# Fitting a helical minibinder to the loops of a bacterial cupin

A surface built largely from loops, with polar and charged groups scattered among a few nonpolar side chains, poses an awkward chemical problem. A binder must fit its irregular shape and compensate for the water stripped from each polar group it covers. Here that surface belongs to a bacterial cupin domain-containing protein, and the binder is a helical protein of 89 residues.

Target sequence: MEPTPQVTHHRWNDMPVDQLSDTIGRRLITGQDMMLAHVYLKKGAIVPRHQHINEQITYILEGALRFHLGDDAGEEVIVRAGEVLCIPSNVWHQAEALEDTLDVDVFSPPRQDWLDGSDAYLRQK

Starting binder sequence: QSLREQIEEAMEMVREIWNLTDRADVREWLRNQMEILRSYMEAVEAGDEEAMEEIRELMREIRSQLRGVRQWVRRQRRRERRRRGRRRR

Folding the sequences together gives this model.
């Protein structure tokens, strides 16, 4: 009944970018229990305040994101190239790109709203 | 399907998932989703057309998230049942 998971091999550059807005694009690779994403943010791009059950590990490869974390958005963290932020399930967060940024995110479980494109908070305003 | 029906269906899905798992992190998230869905139902009952238009978009995301979590929880249950079956005998 349940399909057998298969080994797959992917190259980011072979995949089209899903352009969510003028300033944010992404590419997704999804396993059964995890999702790996490349998120491309132009300087000044805003990821609005949100929360989700998915545990998130954010690894910045290029650029920098300013995060505001928690229920009152009072905790500020700037995550720069080479640095990692771990965001537990249900923690509110928002982000601003301080420069053009390549953000790698890992989610568990996978972001279903990203797979079917229902994530209104990132799409064109 | 009307916005009210979508909200009611989502509320039922919250209850379904709640009954499938004891995980504290999932149950915390489900409480948050129910609170949000109740606020949406209030806007519908008030006839707030501007709010209702925005809520239609937000409901697409909430329903997607609930389906995803339900699928994930169901998989965890199947894995746990197989592990228990091997251990109990």
């Amino acid at each position: 009944m349940e399909p057998t998971p298969q080994v797959t091999h992917h190259r980011w550059n072979d995949m089209p970018v899903d352009q969510l807005s003028d300033t944010i694009g992404r590419r997704l690779i999804t396993g059964q229990d995890m999702m790996l994403a490349h998120v491309y943010l132009k300087k000044g791009a805003i990821v609005p305040r949100h929360q989700h059950i998915n545990e998130q590990i954010t690894y910045i490869l290029e650029g920098a994101l300013r995060f505001h974390l928690g229920d009152d958005a009072g905790e500020e963290v700037i995550v720069r190239a080479g640095e990692v932020l771990c965001i537990p399930s249900n923690v509110w967060h928002q982000a601003e790109a301080l420069e053009d940024t390549l953000d790698v995110d890992v989610f568990s479980p996978p972001r279903q709203d990203w797979l079917d494109g229902s994530d209104a908070y990132l799409r064109q305003k | 399907q009307s916005l009210r029906e979508q909200i009611e269906e989502a509320m039922e899905m919250v209850r379904e998932i709640w009954n499938l798992t004891d995980r504290a992190d999932v149950r915390e998230w489900l409480r948050n989703q129910m609170e949000i869905l109740r606020s949406y139902m209030e806007a519908v009952e008030a006839g707030d057309e501007e709010a209702m238009e925005e809520i239609r978009e937000l409901m697409r995301e909430i329903r997607s998230q609930l389906r995803g979590v339900r699928q994930w929880v169901r998989r965890q249950r199947r894995r746990e049942r197989r592990r228990r079956g091997r251990r109990r005998r």

All structures and binding effects described here are predicted by computation; none is measured experimentally.

At the start, binder helix 2 lies against target I53 and N90. Helix 3 runs along the target's Q112–A120 segment, and its later arginines reach target E2, Q32 and D33. Each design is made from, and compared with, the best sequence so far, called the template.

## Design 1

D25G+N32A+R75Y greatly reduces predicted binding, and no reliable binding geometry emerges. In the template, binder D25 contacts target I53 and N90, binder N32 grazes target Q51, and binder R75 forms a salt bridge with target D33. Tyrosine cannot supply that charge and glycine may loosen helix 2, so either could contribute.

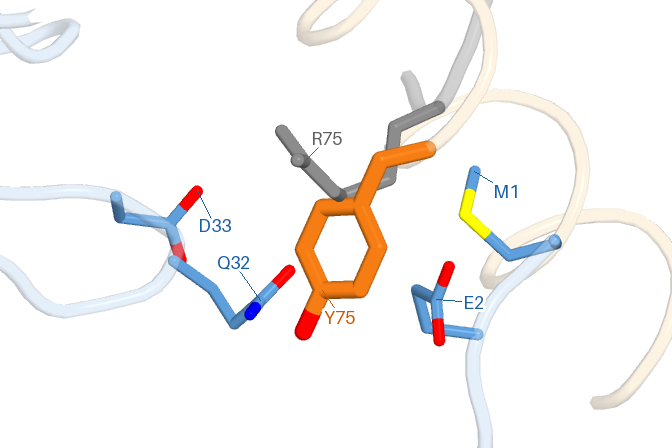
R75Y beside target E2, Q32 and D33, with the old side chain in gray, the new one in orange and target residues in blue. Dashes in these pictures mark polar contacts in a single prediction; the text follows the consensus of the predictions, so the two can differ.

## Design 2

E28Q+S64R+Q71K ranks far lower, leaving the binder's placement uncertain. The template's S64 hydrogen-bonds to target D116, S118 and the backbone of Q112 and D113. Arginine is probably too long for this polar niche, although the edits at binder E28, against target N90, and binder Q71, near target Q112, may also matter.

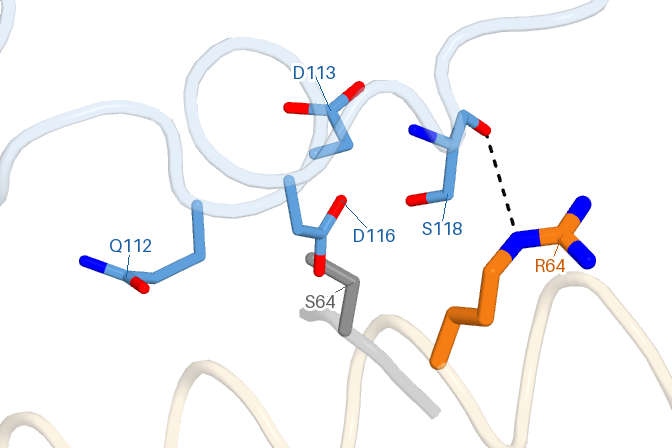
S64R among target Q112, D113, D116 and S118.

## Design 3

With D25N+I36T+E61S, predicted binding is much stronger. Binder E61 holds a negative charge close to target D113; serine removes it and only brushes D113 and S118, giving up a hydrogen bond to the target's A120 backbone. Binder N25 retains the aspartate's contacts and adds a hydrogen bond to target S89, while position 36 has no lasting contact in either form.

Relief of repulsion is a plausible explanation, but it cannot be separated from the other changes. All three edits enter the template.

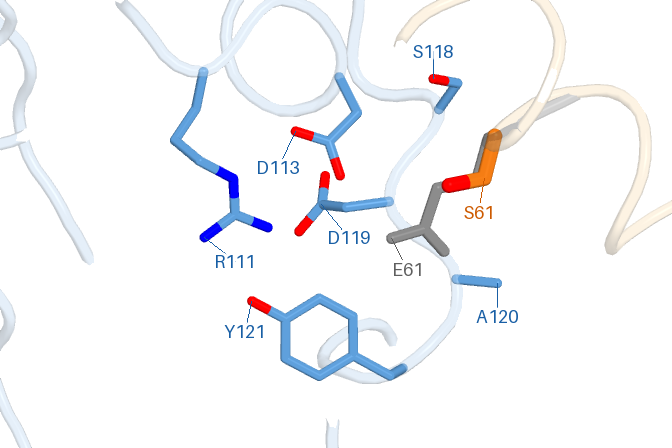
E61S with target D113, S118, D119 and A120.

## Design 4

Q65F+R75L+R79S sharply weakens predicted binding and yields no dependable model of the complex. In the template, binder R75 and R79 pair with target E2 and D33, respectively, and both hydrogen-bond to target Q32. Removing both charges probably releases this end of helix 3. Binder F65 would also put a nonpolar ring where glutamine meets target D113.

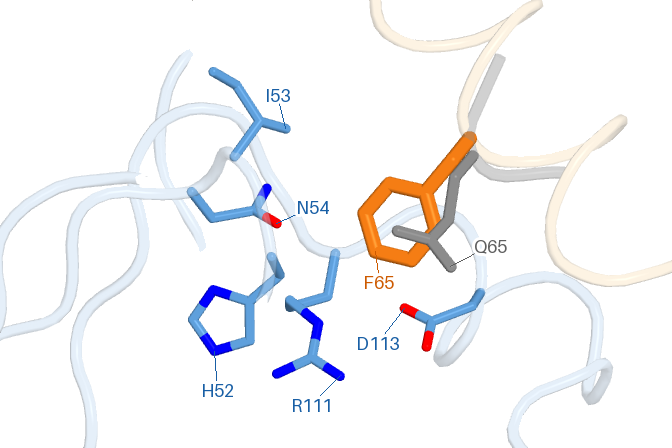
Q65F near target H52, I53, N54, R111 and D113.

## Design 5

For E28N+Q65H+G68P, the ranking is far lower and the bound arrangement is unresolved. The template's E28, Q65 and G68 lie by target N90, D113 and Q112, respectively. Proline lacks a backbone amide hydrogen, so at position 68 it may distort helix 3 just one turn from the hydrogen bonds of binder S64.

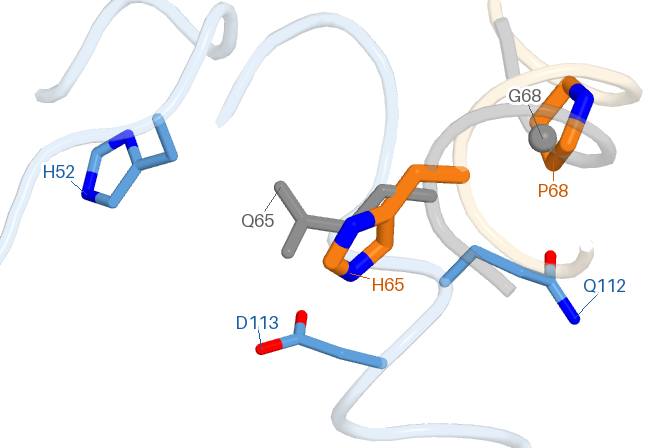
Q65H+G68P alongside target H52, Q112 and D113.

## Design 6

W29D+T36I+Q65N improves predicted binding. Whereas binder Q65 simply rests on target D113, the shorter N65 hydrogen-bonds to its side chain and to the backbone of target Q112 and D113. Binder D29 keeps contact with target I53 and adds S89, and the restored binder I36 meets target Q51.

The binder also shifts: N25 loses its contacts, N32 and Q33 engage target N90, and L58 reaches target H50. Smaller side chains at 29 and 65 may together allow this seating. The design becomes the template.

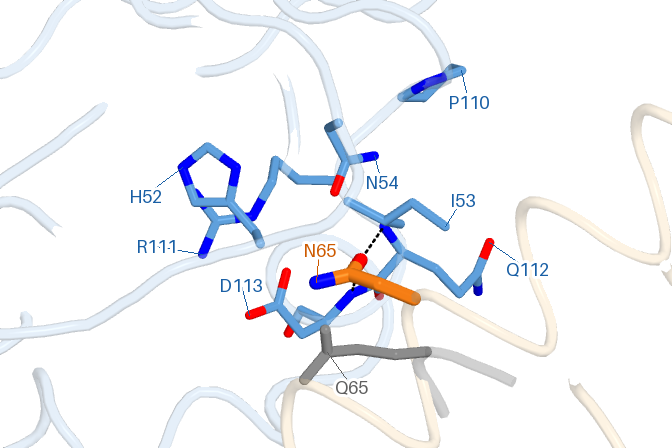
Q65N with target H52, N54, R111, Q112 and D113.

## Design 7

After L58Y+S64D+R79D, predicted binding is far weaker, with no trustworthy placement. The template's L58 nestles against target H50, W92 and Y121, where tyrosine may fit poorly. Both new aspartates risk repulsion, since they replace binder S64, which hydrogen-bonds to target D116, and binder R79, which pairs with target D33.

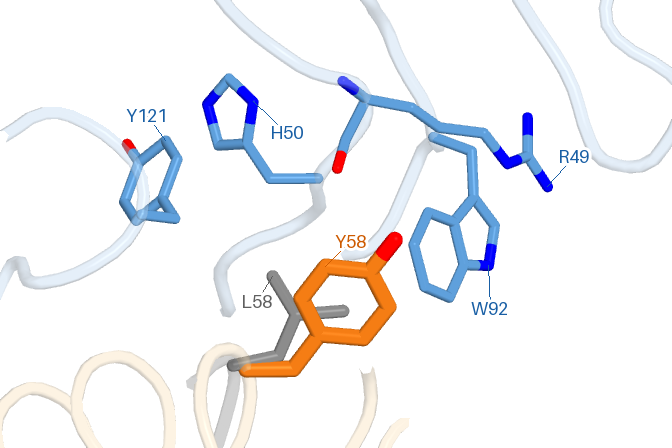
L58Y, laid onto the template's pose, with target R49, H50, W92 and Y121.

## Design 8

M11R+D29W+N65E ranks far below the template. Binder E65 loses the asparagine's hydrogen bonds and brings a like charge next to target D113. With tryptophan back at 29, helix 2 recovers its earlier N25 contacts and loses those of N32, Q33 and I36. Both changes plausibly cost binding; binder position 11 stays off the interface.

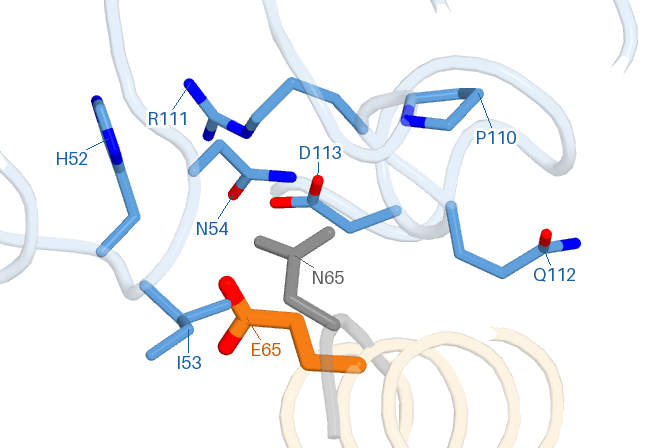
N65E beside target H52, N54, R111, Q112 and D113.

## Design 9

S61Y+N65D+R78M strongly reduces predicted binding, and the complex cannot be modelled with confidence. The template's S61 and N65 both hydrogen-bond to target D113. Aspartate resembles asparagine in shape but exchanges a donor for a negative charge, which probably suits this acidic partner badly. Tyrosine may crowd the same spot, and methionine cannot keep binder R78's salt bridge to target E2.

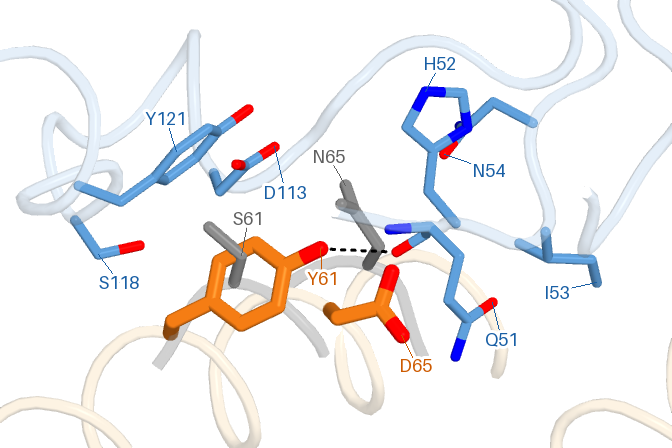
S61Y+N65D near target Q51, H52, D113, S118 and Y121.

## Design 10

With R60L+I62S+L66I, the design ranks much lower. Binder L60 loses the arginine's contacts with target S118 and A120, and binder I66 loses a faint contact with target I53. Binder S62 gains a hydrogen bond to target Q51, but the pose moves, and target N90 exchanges binder N32 and Q33 for N25. One inference is that I62 and L66 help position the helices despite scarcely meeting the target.

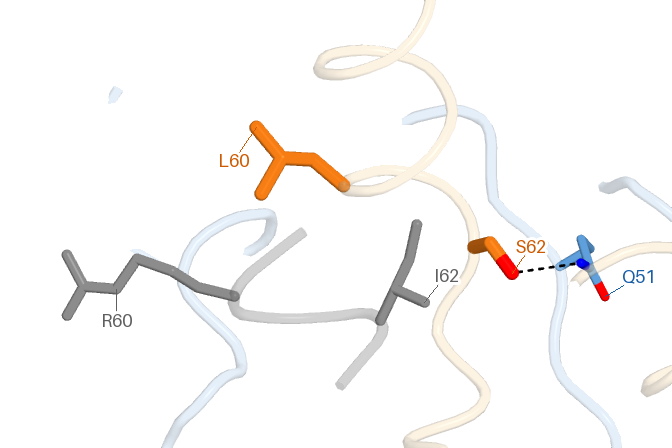
R60L+I62S with target Q51, the old binder laid onto the new pose.

## Design 11

I36K+L58A+G68A makes predicted binding much weaker and leaves the pose in doubt. Alanine removes most of the side chain that binder L58 presents to target H50, W92 and Y121, and lysine adds charge where binder I36 meets target Q51. Lost nonpolar packing is a likely cause, though a methyl group at binder position 68, near target Q112, could also interfere.

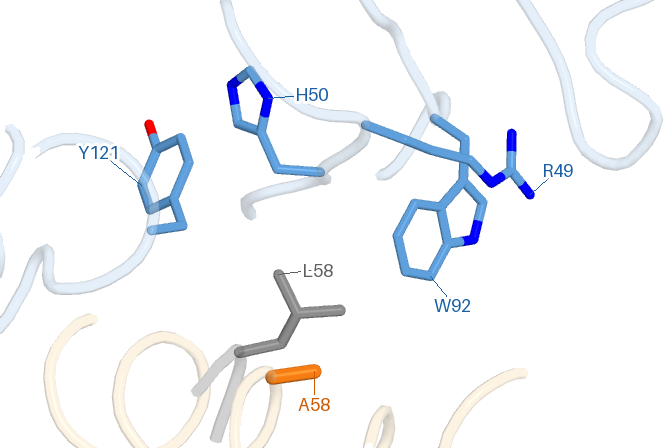
L58A facing target R49, H50, W92 and Y121.

## Design 12

L30V+S61R+V69E ranks far lower. Binder R61 hydrogen-bonds to the target's Q51 backbone, but loses serine's bond to target D113 and approaches the positive target R111. Binder L58 also parts from target H50 and Y121. Binder E69 sets a carboxylate against nonpolar target I53 and P109, while binder V30 remains marginal. Position 61 appears awkward for either charge, having both an acidic and a basic neighbour.

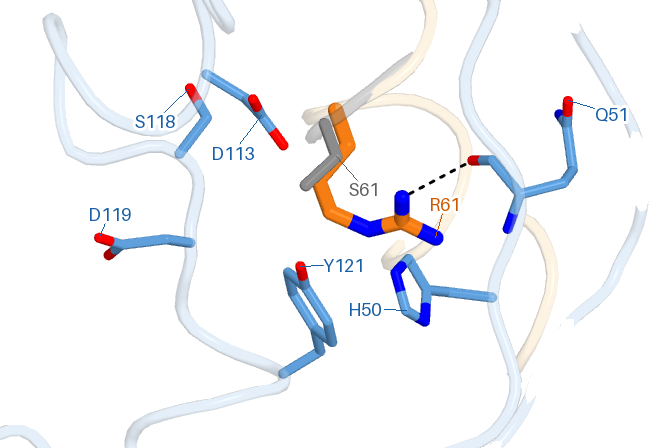
S61R among target H50, Q51, D113, S118 and Y121.

## Design 13

For D29W+E57L+R75E, predicted binding is greatly reduced. The salt bridges from binder E57 to target K125 and from binder R75 to target D33 disappear, as do R75's hydrogen bonds to target Q32. Binder W29 lies on target H52 and I53 in a shifted pose. As in design 8, binder N32, Q33 and I36 lose their contacts, suggesting that the large ring obstructs the template's seating of helix 2.

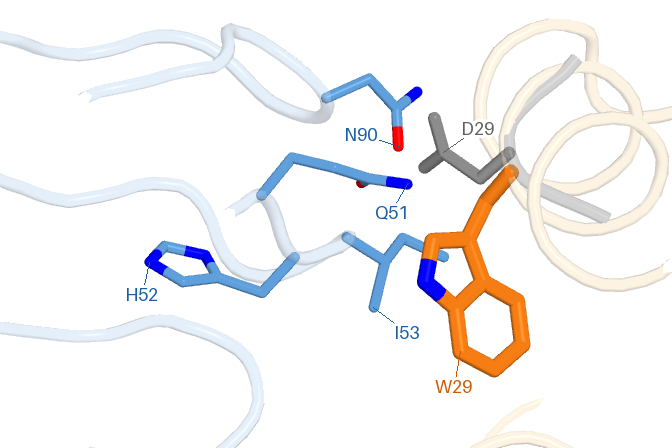
D29W with target Q51, H52, I53 and N90, the old binder laid onto the new pose.

## Design 14

L58F+I62S+G68S ranks far beneath the template and has no well-defined bound position. Phenylalanine keeps binder position 58 nonpolar, but its flat ring may fit target H50, W92 and Y121 less well than leucine. I62S, shared with design 10, could instead weaken the binder's own packing. The effect of G68S, near target Q112, is not isolated.

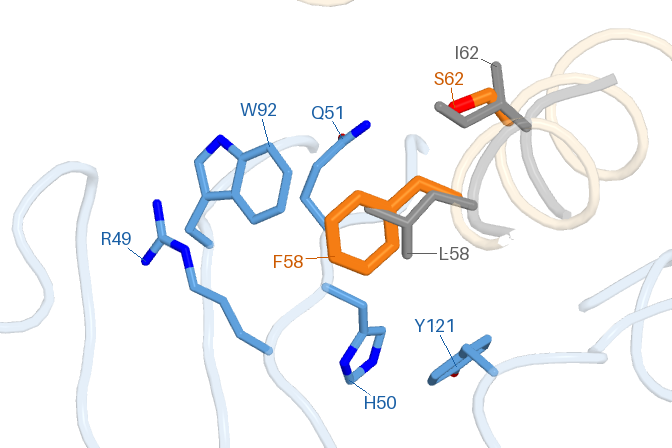
L58F+I62S, laid onto the template's pose, with target H50, Q51, W92 and Y121.

## Design 15

D29E+R75K+R79L gives weaker predicted binding. Binder E29 preserves the contacts with target I53 and S89. Binder K75 still pairs with target D33 but no longer engages Q32, binder L79 forfeits its salt bridge, and binder W72 leaves target P109. The retained charge pair may explain why the decline is milder than in other designs that replace R75.

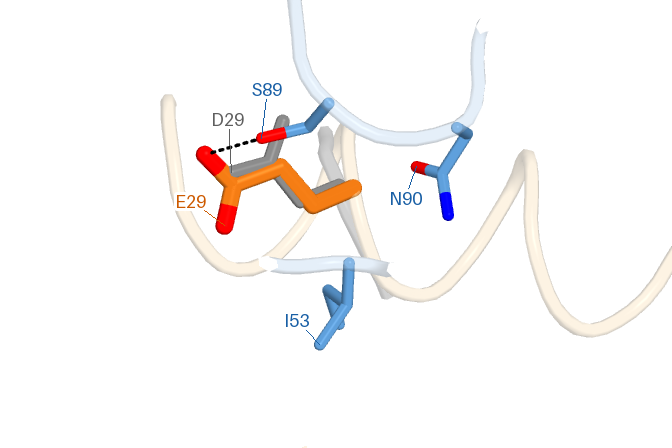
D29E next to target I53, S89 and N90.

## Design 16

With Q33D+I62Y+R67K, predicted binding is far weaker. Binder D33 still hydrogen-bonds to target N90, but binder K67 loses the salt bridge to target D116, and binder Y62 finds no stable partner. Binder N32, I36 and L58 separate from target N90, Q51 and H50, respectively. These losses appear to outweigh a new hydrogen bond from binder Q76 to target D33.

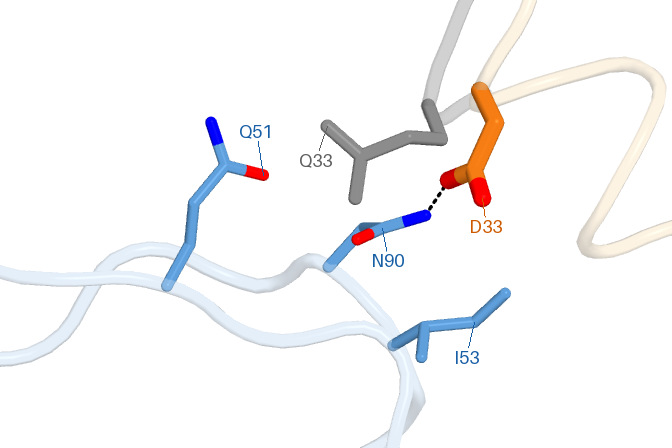
Q33D with target Q51, I53 and N90.

## Design 17

E57D+R60K+Q71P ranks higher. Binder D57 trades a salt bridge with target K125 for packing against A120 and Y121, and binder K60 keeps contact with target S118 but not A120. Binder P71 has no persistent contact, and binder W72 loses a hydrogen bond to target D33. The contacts do not clearly explain the gain. All three edits are carried into the template.

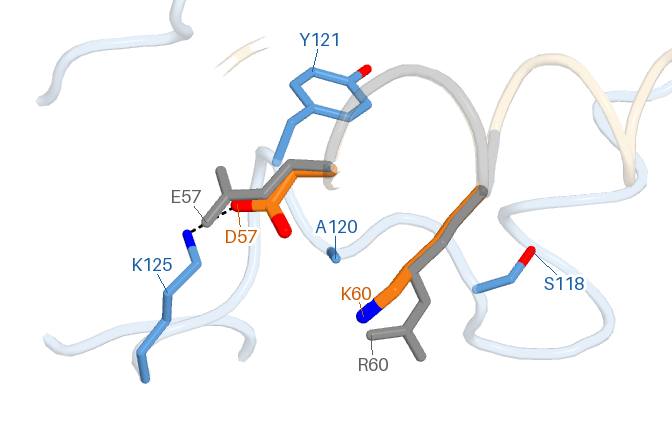
E57D+R60K beside target S118, A120, Y121 and K125.

## Design 18

L30Y+Q33N+I62V greatly weakens predicted binding, and no credible pose is found. In the template, binder L30 rests on target I53, binder Q33 hydrogen-bonds to target N90, and binder I62 skims target Q51. Tyrosine may be too bulky, asparagine too short, or valine too small to support the helices; the design does not distinguish these possibilities.

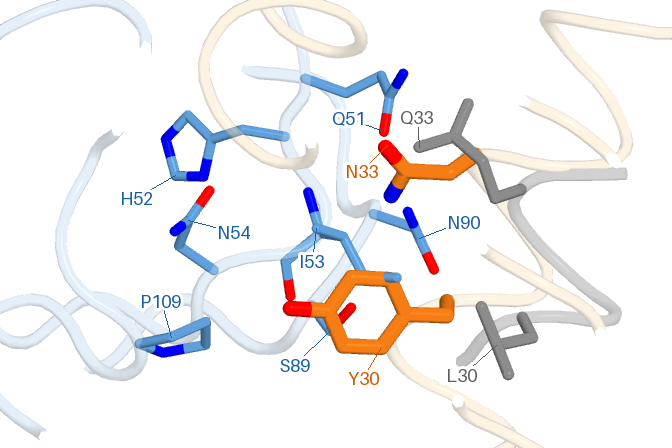
L30Y+Q33N, laid onto the template's pose, with target Q51, I53, S89 and N90.

## What the predictions favor

Design 17 is the best overall, ranking far higher than the start with a confidently predicted interface. It carries D25N+W29D+E57D+R60K+E61S+Q65N+Q71P, position 36 having returned to isoleucine.

Final binder sequence: QSLREQIEEAMEMVREIWNLTDRANVREDLRNQMEILRSYMEAVEAGDEEAMEEIRDLMKSIRSNLRGVRPWVRRQRRRERRRRGRRRR

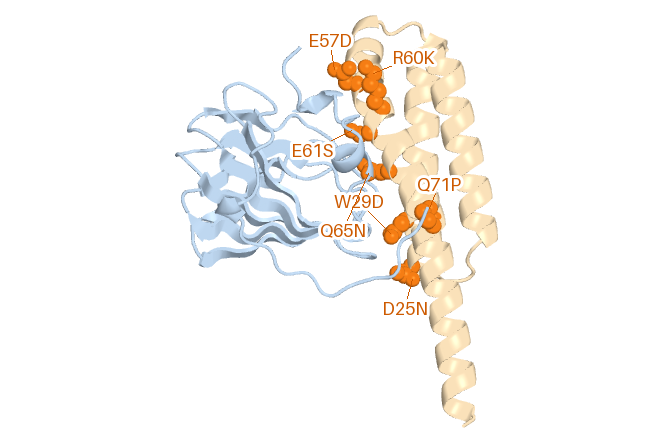
The final complex, with the target in pale blue, the binder in pale orange and side chains that differ from the start as orange spheres.

Because every design combines edits, preferences at single positions are inferences. At the centre of the interface, the predictions favor compact, neutral hydrogen-bonding side chains: binder S61, S64 and N65 around target D113 and the neighbouring backbone. Designs with charged or aromatic residues at these positions fare worse.

On one side, they favor leucine at binder position 58 against target H50, W92 and Y121, with binder Y40 also on W92 and binder D57 and K60 along target S118–Y121. On the other, they favor arginines at binder positions 75 and 79 facing target E2, Q32 and D33, with binder W72 on target P109. Helix 2 sits best with a small polar residue such as aspartate at 29, Q33 bonded to target N90 and I36 against target Q51, while the nonpolar binder L30 and V69 cover target I53.

The predictions disfavor like charges near target D113, D116 or R111, a large ring at binder position 29, replacement of binder L58 or I62, and loss of positive charge near target D33. Proline is accommodated at binder position 71, off the interface, but is suspect at 68, closer to the central hydrogen bonds.